Fitting a minibinder to a mixed surface on a ferredoxin domain

Oily side chains gain from being covered, while charges and backbone groups pay for losing their water unless a partner replaces it. This site presented both kinds of chemistry side by side, with aromatic and acidic residues spread over a strand, a loop and a helix. The target was a (2Fe-2S) ferredoxin domain-containing protein from Spirochaeta thermophila, and the binder was a 93-residue helical miniprotein. Every structure and effect described here came from comparing computed models, and none was measured.

Target sequence: MTEDRSIVVCMGSSCHARGNALTVKVIRAWLEEHGLDQDVEVRGELCSGRCKEGPVVRIGNRIYERVQPEAVPDILSFEFPEDM

Starting binder: PNEFARFVIRAGFQLARGRISPSEFATAVMRAFGEESGVEKLEEKAEEVLEKMEKVENPGVFFNFLHLLKKVENPEDFDEVLDKANEMIERAQ

Computed backbone of the complex, before any changes:
Amino acid sequence: MTEDRSIVVCMGSSCHARGNALTVKVIRAWLEEHGLDQDVEVRGELCSGRCKEGPVVRIGNRIYERVQPEAVPDILSFEFPEDM
Amino acid sequence: PNEFARFVIRAGFQLARGRISPSEFATAVMRAFGEESGVEKLEEKAEEVLEKMEKVENPGVFFNFLHLLKKVENPEDFDEVLDKANEMIERAQ
Repeated sequence: MTEDRSIVVCMGSSCHARGNALTVKVIRAWLEEHGLDQDVEVRGELCSGRCKEGPVVRIGNRIYERVQPEAVPDILSFEFPEDM
Repeated sequence: PNEFARFVIRAGFQLARGRISPSEFATAVMRAFGEESGVEKLEEKAEEVLEKMEKVENPGVFFNFLHLLKKVENPEDFDEVLDKANEMIERAQ
């Protein structure tokens, strides 16, 4: 697996722990379901100034703001295509 | 609905990658839904959402839109999705 496919969830000062926890759980479950949980690192970082409400998720150099947890699997499928 | 949802996501990925136009996306989705009316409205929203995704390098708006769109089961839900898409576009400015 490529090492630059780290997933970072912003834990900014305005973010609610419950919302961030749900997003992280969805990411980890998706990775495990697709056999990537040992190849893709998931970590939290303090706000980079982009956090408003809802989670900010960074995958590689792409930043997803105000991401609904329910949309996260589609984002992951876009970033980690099965046929590639 | 699972089949429609998968189609919407695959078409959305092609749109985001520049493989199809907003017009082609809207036509394909509405045909898969089984409703010819609404293609122009969907096309306009897909174009607006795509522009928002590119301008701010924030593709989250686009995927929130796809998530709502793939859950449409009847014509009444479609209008609601477009209204919510307007709200997402306004917030992303």

The binder met the target mainly through its first and fourth helices. Each mutant was built on the best design so far and compared with it.

The first mutant changed binder Arg17 to His, Phe63 to Leu and Arg91 to His. The arginines had hydrogen-bonded to the target backbone at Phe78 and Arg66, respectively, and Phe63 had rested against target Tyr64, Asp74, Ile75 and Phe78. Computed binding went down, and the mutant could not be placed reliably. Leucine may have underfilled the space left by the ring, though the shorter histidines could also have been responsible.

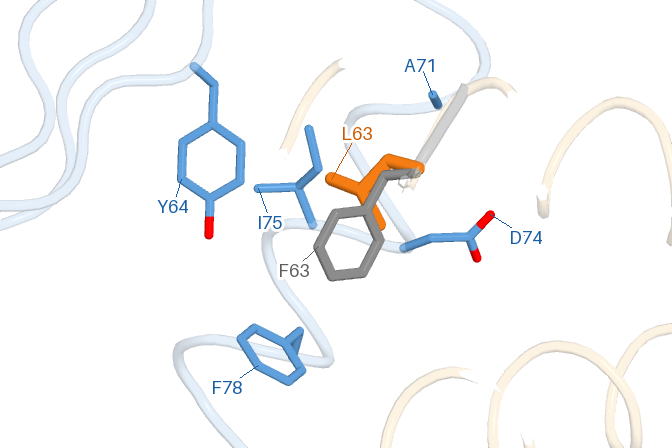
Phe63 to Leu, overlaid on the earlier pose near target Tyr64, Ile75 and Phe78, with the old side chain gray, the new one orange and target residues blue. The close-ups each come from a single predicted structure, whose polar contacts are dashed; some don't hold up in repeat predictions, and the text doesn't count them.

Next came Phe13 to Ile, His67 to Ala and Ala85 to Gly. Binder Phe13 had touched target Ser77 and Phe78, His67 had lain against Glu70 and Ala71 with a hydrogen bond to the Glu70 backbone, and Ala85 had no steady contact. Computed binding rose sharply, making this the best design so far. Ile13 and Ala67 kept the same neighbors without that hydrogen bond, while binder Arg17 gained one to the Ser77 backbone and Leu66 reached Asp74. Smaller side chains perhaps let the helices settle closer.

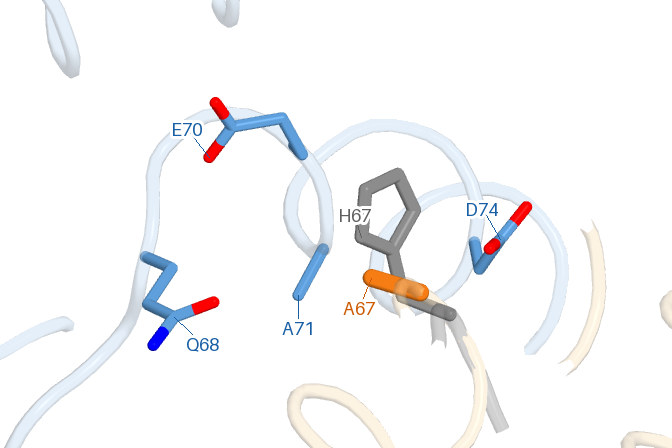
His67 to Ala beside target Glu70 and Ala71.

Binder Ile9, which had leaned on target Asp74, then became Ser, and Gly60, which had only grazed Tyr64 and Glu65, became Ala. Computed binding went up, and both substitutions were kept. Ser9 hydrogen-bonded to Asp74 and Ala60 packed against Tyr64, although binder Leu66 lost its contact. A hydroxyl suits a carboxylate and a methyl suits a ring, so either could have helped.

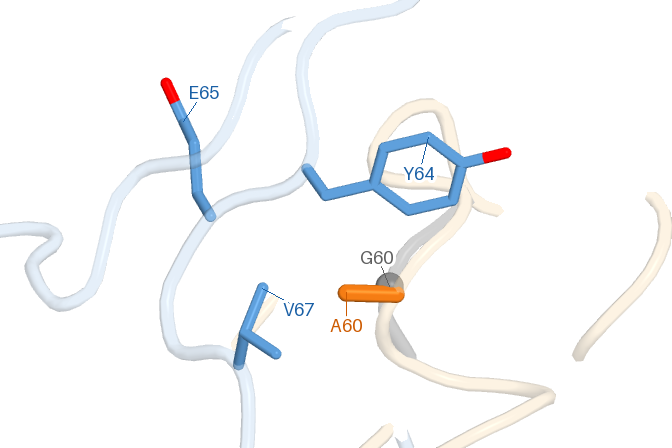
Gly60 to Ala near target Tyr64 and Glu65.

The following mutant combined Gln14 to Arg, Ala28 to Leu and Glu73 to Lys, at binder positions with no lasting target contact. Computed binding fell. The new residues also stayed clear, while binder Arg17 reached target Pro81 and Lys71 formed a salt bridge with Glu70. Those contacts did not explain the drop.

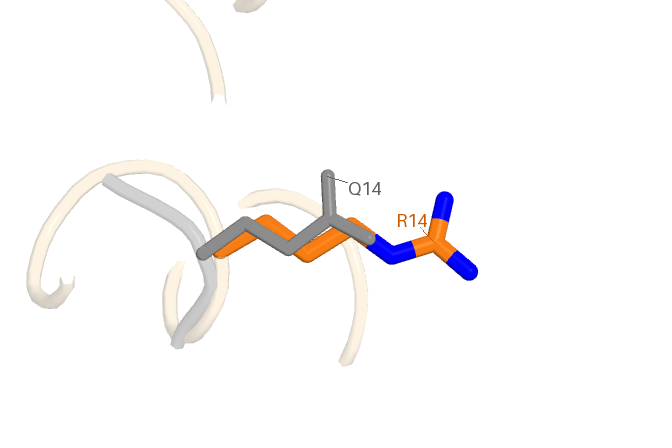
Gln14 to Arg, with no target residue close enough to draw.

Arg31 to Glu, Asn86 to Glu and Ile89 to Ala likewise altered binder residues away from the interface. Computed binding held about level, so the mutant was set aside. None of the replacements engaged the target.

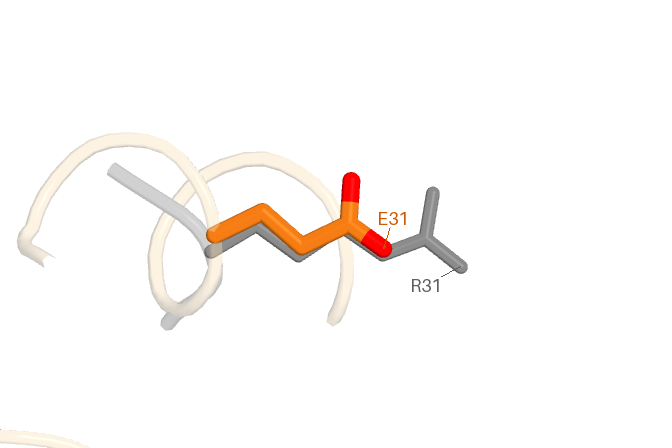
Arg31 to Glu, with no target residue nearby.

On the binder's first helix, Ile13 to Val, Ala16 to Val and Arg17 to Lys came together. Ile13 had touched target Ser77, Ala16 and Arg17 had flanked Phe78, and Arg17 had hydrogen-bonded to the backbone of both. The result was a decline in computed binding. All three new side chains touched Phe78, but the hydrogen bonds vanished, and binder Pro59 left Ile63. Lysine probably could not bridge neighboring carbonyls as arginine's broad guanidinium group had.

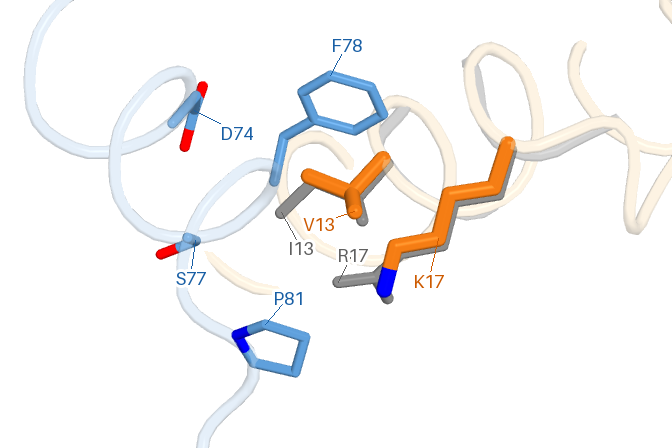
Arg17 to Lys and Ile13 to Val near target Ser77 and Phe78.

Another mutant carried Ile13 to His, Phe63 to Tyr and Asn64 to Ser. Binder Ile13 had met target Ser77, Phe63 had sat among Tyr64, Asp74, Ile75 and Phe78, and Asn64 had hydrogen-bonded to the backbone of Arg66 and Gln68. Computed binding dropped steeply, with no trustworthy arrangement of the complex. Possible causes included a buried tyrosine hydroxyl and a serine too short to reach the loop.

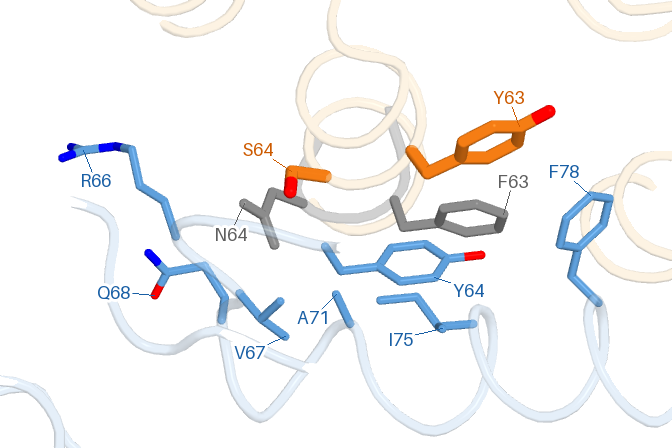
Phe63 to Tyr and Asn64 to Ser, overlaid on the earlier pose near target Tyr64, Arg66, Gln68 and Phe78.

Phe63 to Ser, Asn64 to Tyr and Arg91 to Trp revisited that aromatic patch and loop, along with a binder arginine now lying against the like-charged target Arg66. Here computed binding fell a long way, and the pose was again uncertain. Serine presumably left the patch uncovered, while tyrosine could not mimic the compact amide.

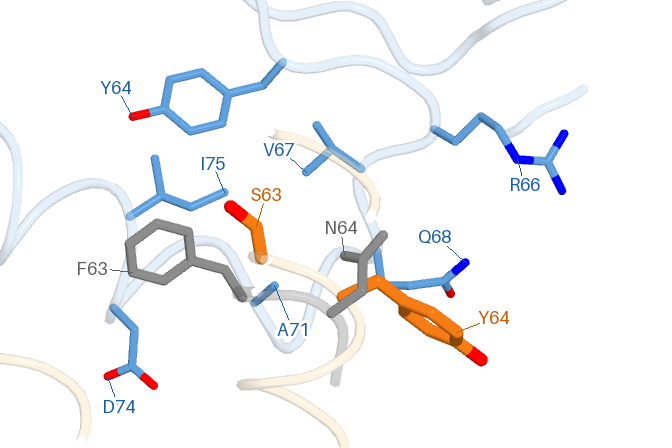
Phe63 to Ser and Asn64 to Tyr, overlaid on the earlier pose near target Tyr64, Arg66, Gln68 and Ile75.

Ala60 to Arg and Arg91 to Gln replaced the binder's methyl on target Tyr64 and its charge beside Arg66. Computed binding went down substantially. Arg60 touched Ile63 and Tyr64 and hydrogen-bonded to the Ile63 backbone, and Gln91 made no steady contact. Meanwhile binder Asn58 lost Glu65 and Pro59 lost Ile63, suggesting that the long arginine had pushed its neighbors off the strand.

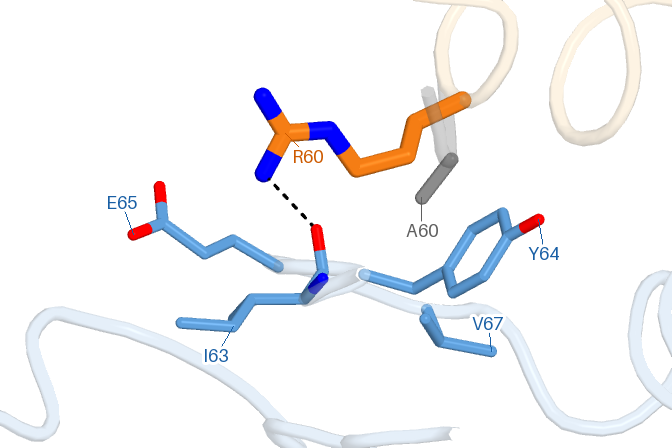
Arg60 in place of Ala beside target Ile63, Tyr64 and Glu65.

In the binder's fifth helix, Pro75 to Lys and Asp77 to Glu changed residues that had not engaged the target. Computed binding scarcely moved, and neither was retained. Both remained out of contact, though binder Arg17 picked up target Pro81.

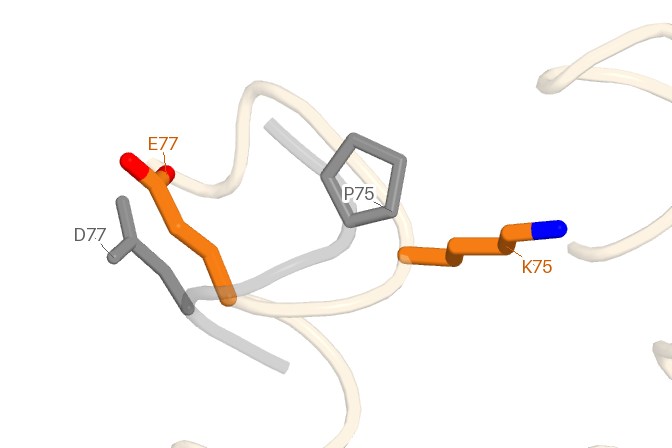
Pro75 to Lys and Asp77 to Glu, with no target residue in range.

Ile13 to Phe restored the original ring at the binder position facing target Ser77, alongside Lys70 to Arg at the salt bridge with Asp74. A large fall in computed binding followed. Arg70 kept the bridge and hydrogen-bonded to the Glu70 backbone, and binder Lys71 paired with Glu70. However, Phe13 lay against Phe78, and Arg17 lost its bond to Ser77. That bond had first appeared when Phe13 was replaced, hinting that the ring crowded this corner, although Arg70 could have contributed.

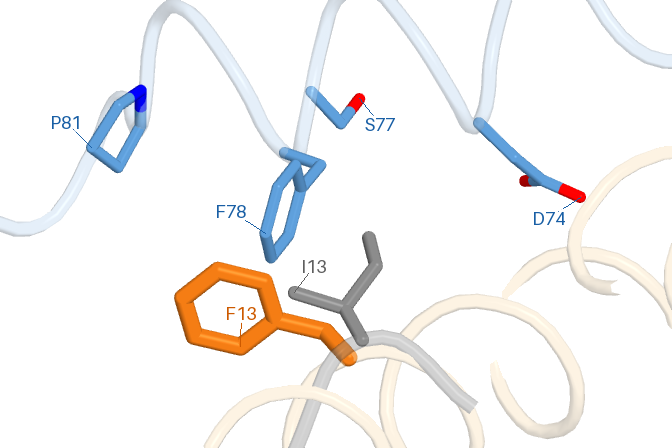
Ile13 to Phe near target Ser77 and Phe78.

Then came Pro59 to Glu, Lys70 to Phe and Arg91 to Tyr. These binder residues had touched, in turn, target Ile63 and Tyr64, Asp74, and Arg66. Computed binding plunged, and no dependable pose emerged. Putting a charge on nonpolar surface and depriving Asp74 of its salt bridge were both plausible costs.

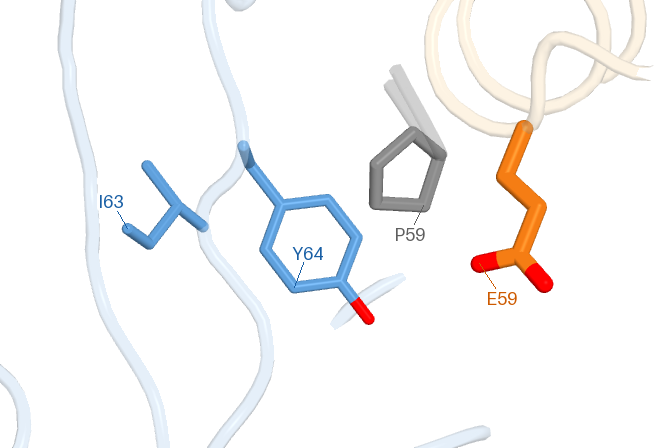
Pro59 to Glu, overlaid on the earlier pose near target Ile63 and Tyr64.

Ala67 to His and Arg91 to Glu altered the binder's contacts with target Glu70 and Arg66. Computed binding was essentially unchanged, and the best design so far stood. His67 still touched Glu70, while Glu91 merely brushed Arg66 and formed no salt bridge. Unless their effects cancelled, both positions were tolerant, which pointed toward Ile13 as a source of the earlier large gain.

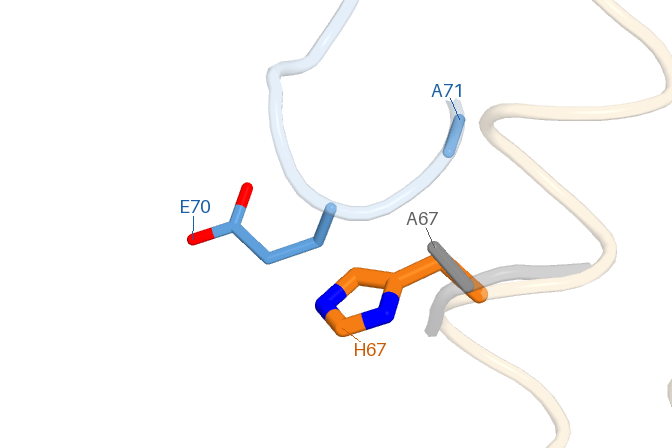
Ala67 to His beside target Glu70 and Ala71.

Pro1 to Ser, Asp79 to Lys and Glu80 to Ala involved binder residues with no steady target contact. Computed binding climbed, and this became the best design so far. The replacements made no contacts that could explain it. Removing negative charge might have eased the approach to an acidic target, but that remained a guess.

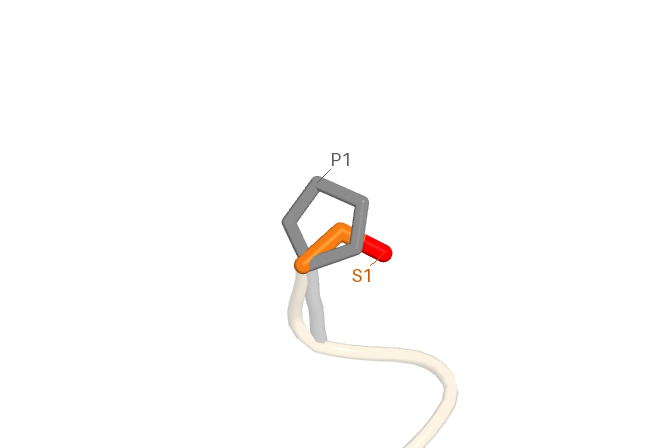
Pro1 to Ser, with no target residue nearby.

Ser23 to Lys and Glu35 to Lys added positive charge at other binder positions off the interface. Computed binding stayed about the same, so they were not kept. Neither lysine reached the target, and extra positive charge evidently was no general recipe.

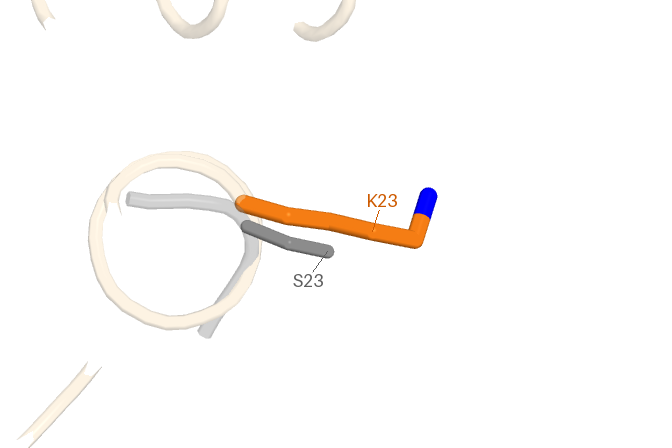
Ser23 to Lys, with no target residue in range.

Arg6 to Glu, Arg31 to Glu and Ser37 to Ile shifted the charge the other way, also at noncontacting binder positions. There was no appreciable change in computed binding, and these were left behind. The new residues stayed off the target, again suggesting that net charge mattered little.

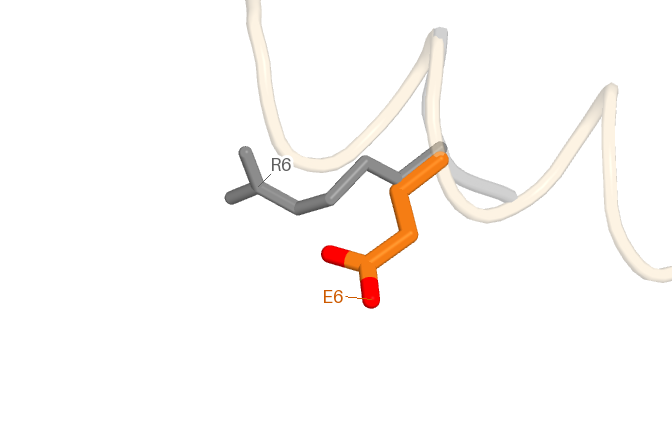
Arg6 to Glu, with no target residue close enough to draw.

Arg17 to Lys, Asn58 to Ser and Asn64 to Glu changed binder side chains that had hydrogen-bonded to the target backbone, respectively at Ser77 and Phe78, at Glu65, and at Arg66 and Gln68. Computed binding sank markedly. Lys17 only skimmed Ser77 and Pro81, Ser58 lost steady contact, and binder Pro59 and Ala67 slipped off Ile63 and Glu70. Glu64 formed a salt bridge with Arg66, which apparently could not repay the lost backbone bonds.

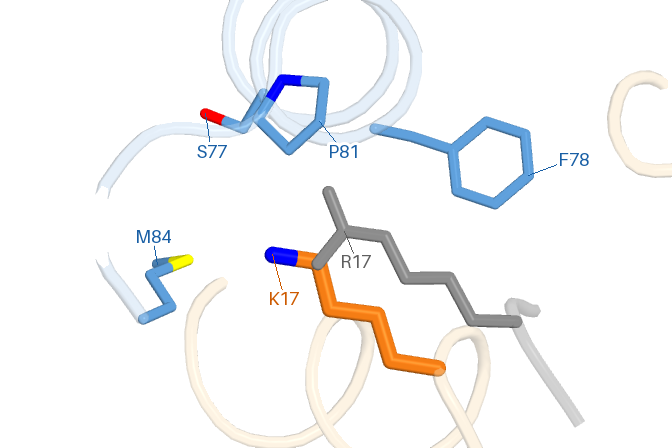
Arg17 to Lys near target Ser77, Phe78 and Pro81.

The best design overall carried Pro1 to Ser, Ile9 to Ser, Phe13 to Ile, Gly60 to Ala, His67 to Ala, Asp79 to Lys, Glu80 to Ala and Ala85 to Gly. Its computed binding was far above that of the start, with a confidently predicted interface.

Final binder: SNEFARFVSRAGIQLARGRISPSEFATAVMRAFGEESGVEKLEEKAEEVLEKMEKVENPAVFFNFLALLKKVENPEDFKAVLDKGNEMIERAQ

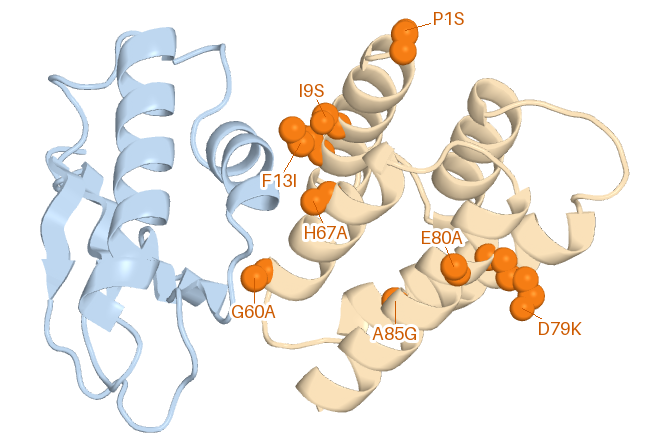
The final complex, with the target pale blue, the binder pale orange and side chains that differ from the start as orange spheres.

Because substitutions came in groups, individual preferences remained inferences. The predictions favored binder Phe63 among target Tyr64, Ile75 and Phe78, with compact nonpolar residues around it: Pro59 and Ala60 on the strand, and Ile13 and Ala16 by Phe78. They favored Arg17, Asn58 and Asn64 as hydrogen-bonding partners for the target backbone, and a hydroxyl and a positive charge, Ser9 and Lys70, for Asp74. Binder positions 67 and 91 appeared more forgiving. The changes to avoid were replacing Phe63, putting bulk at binder positions 13 or 60, and trading backbone hydrogen bonds for a salt bridge.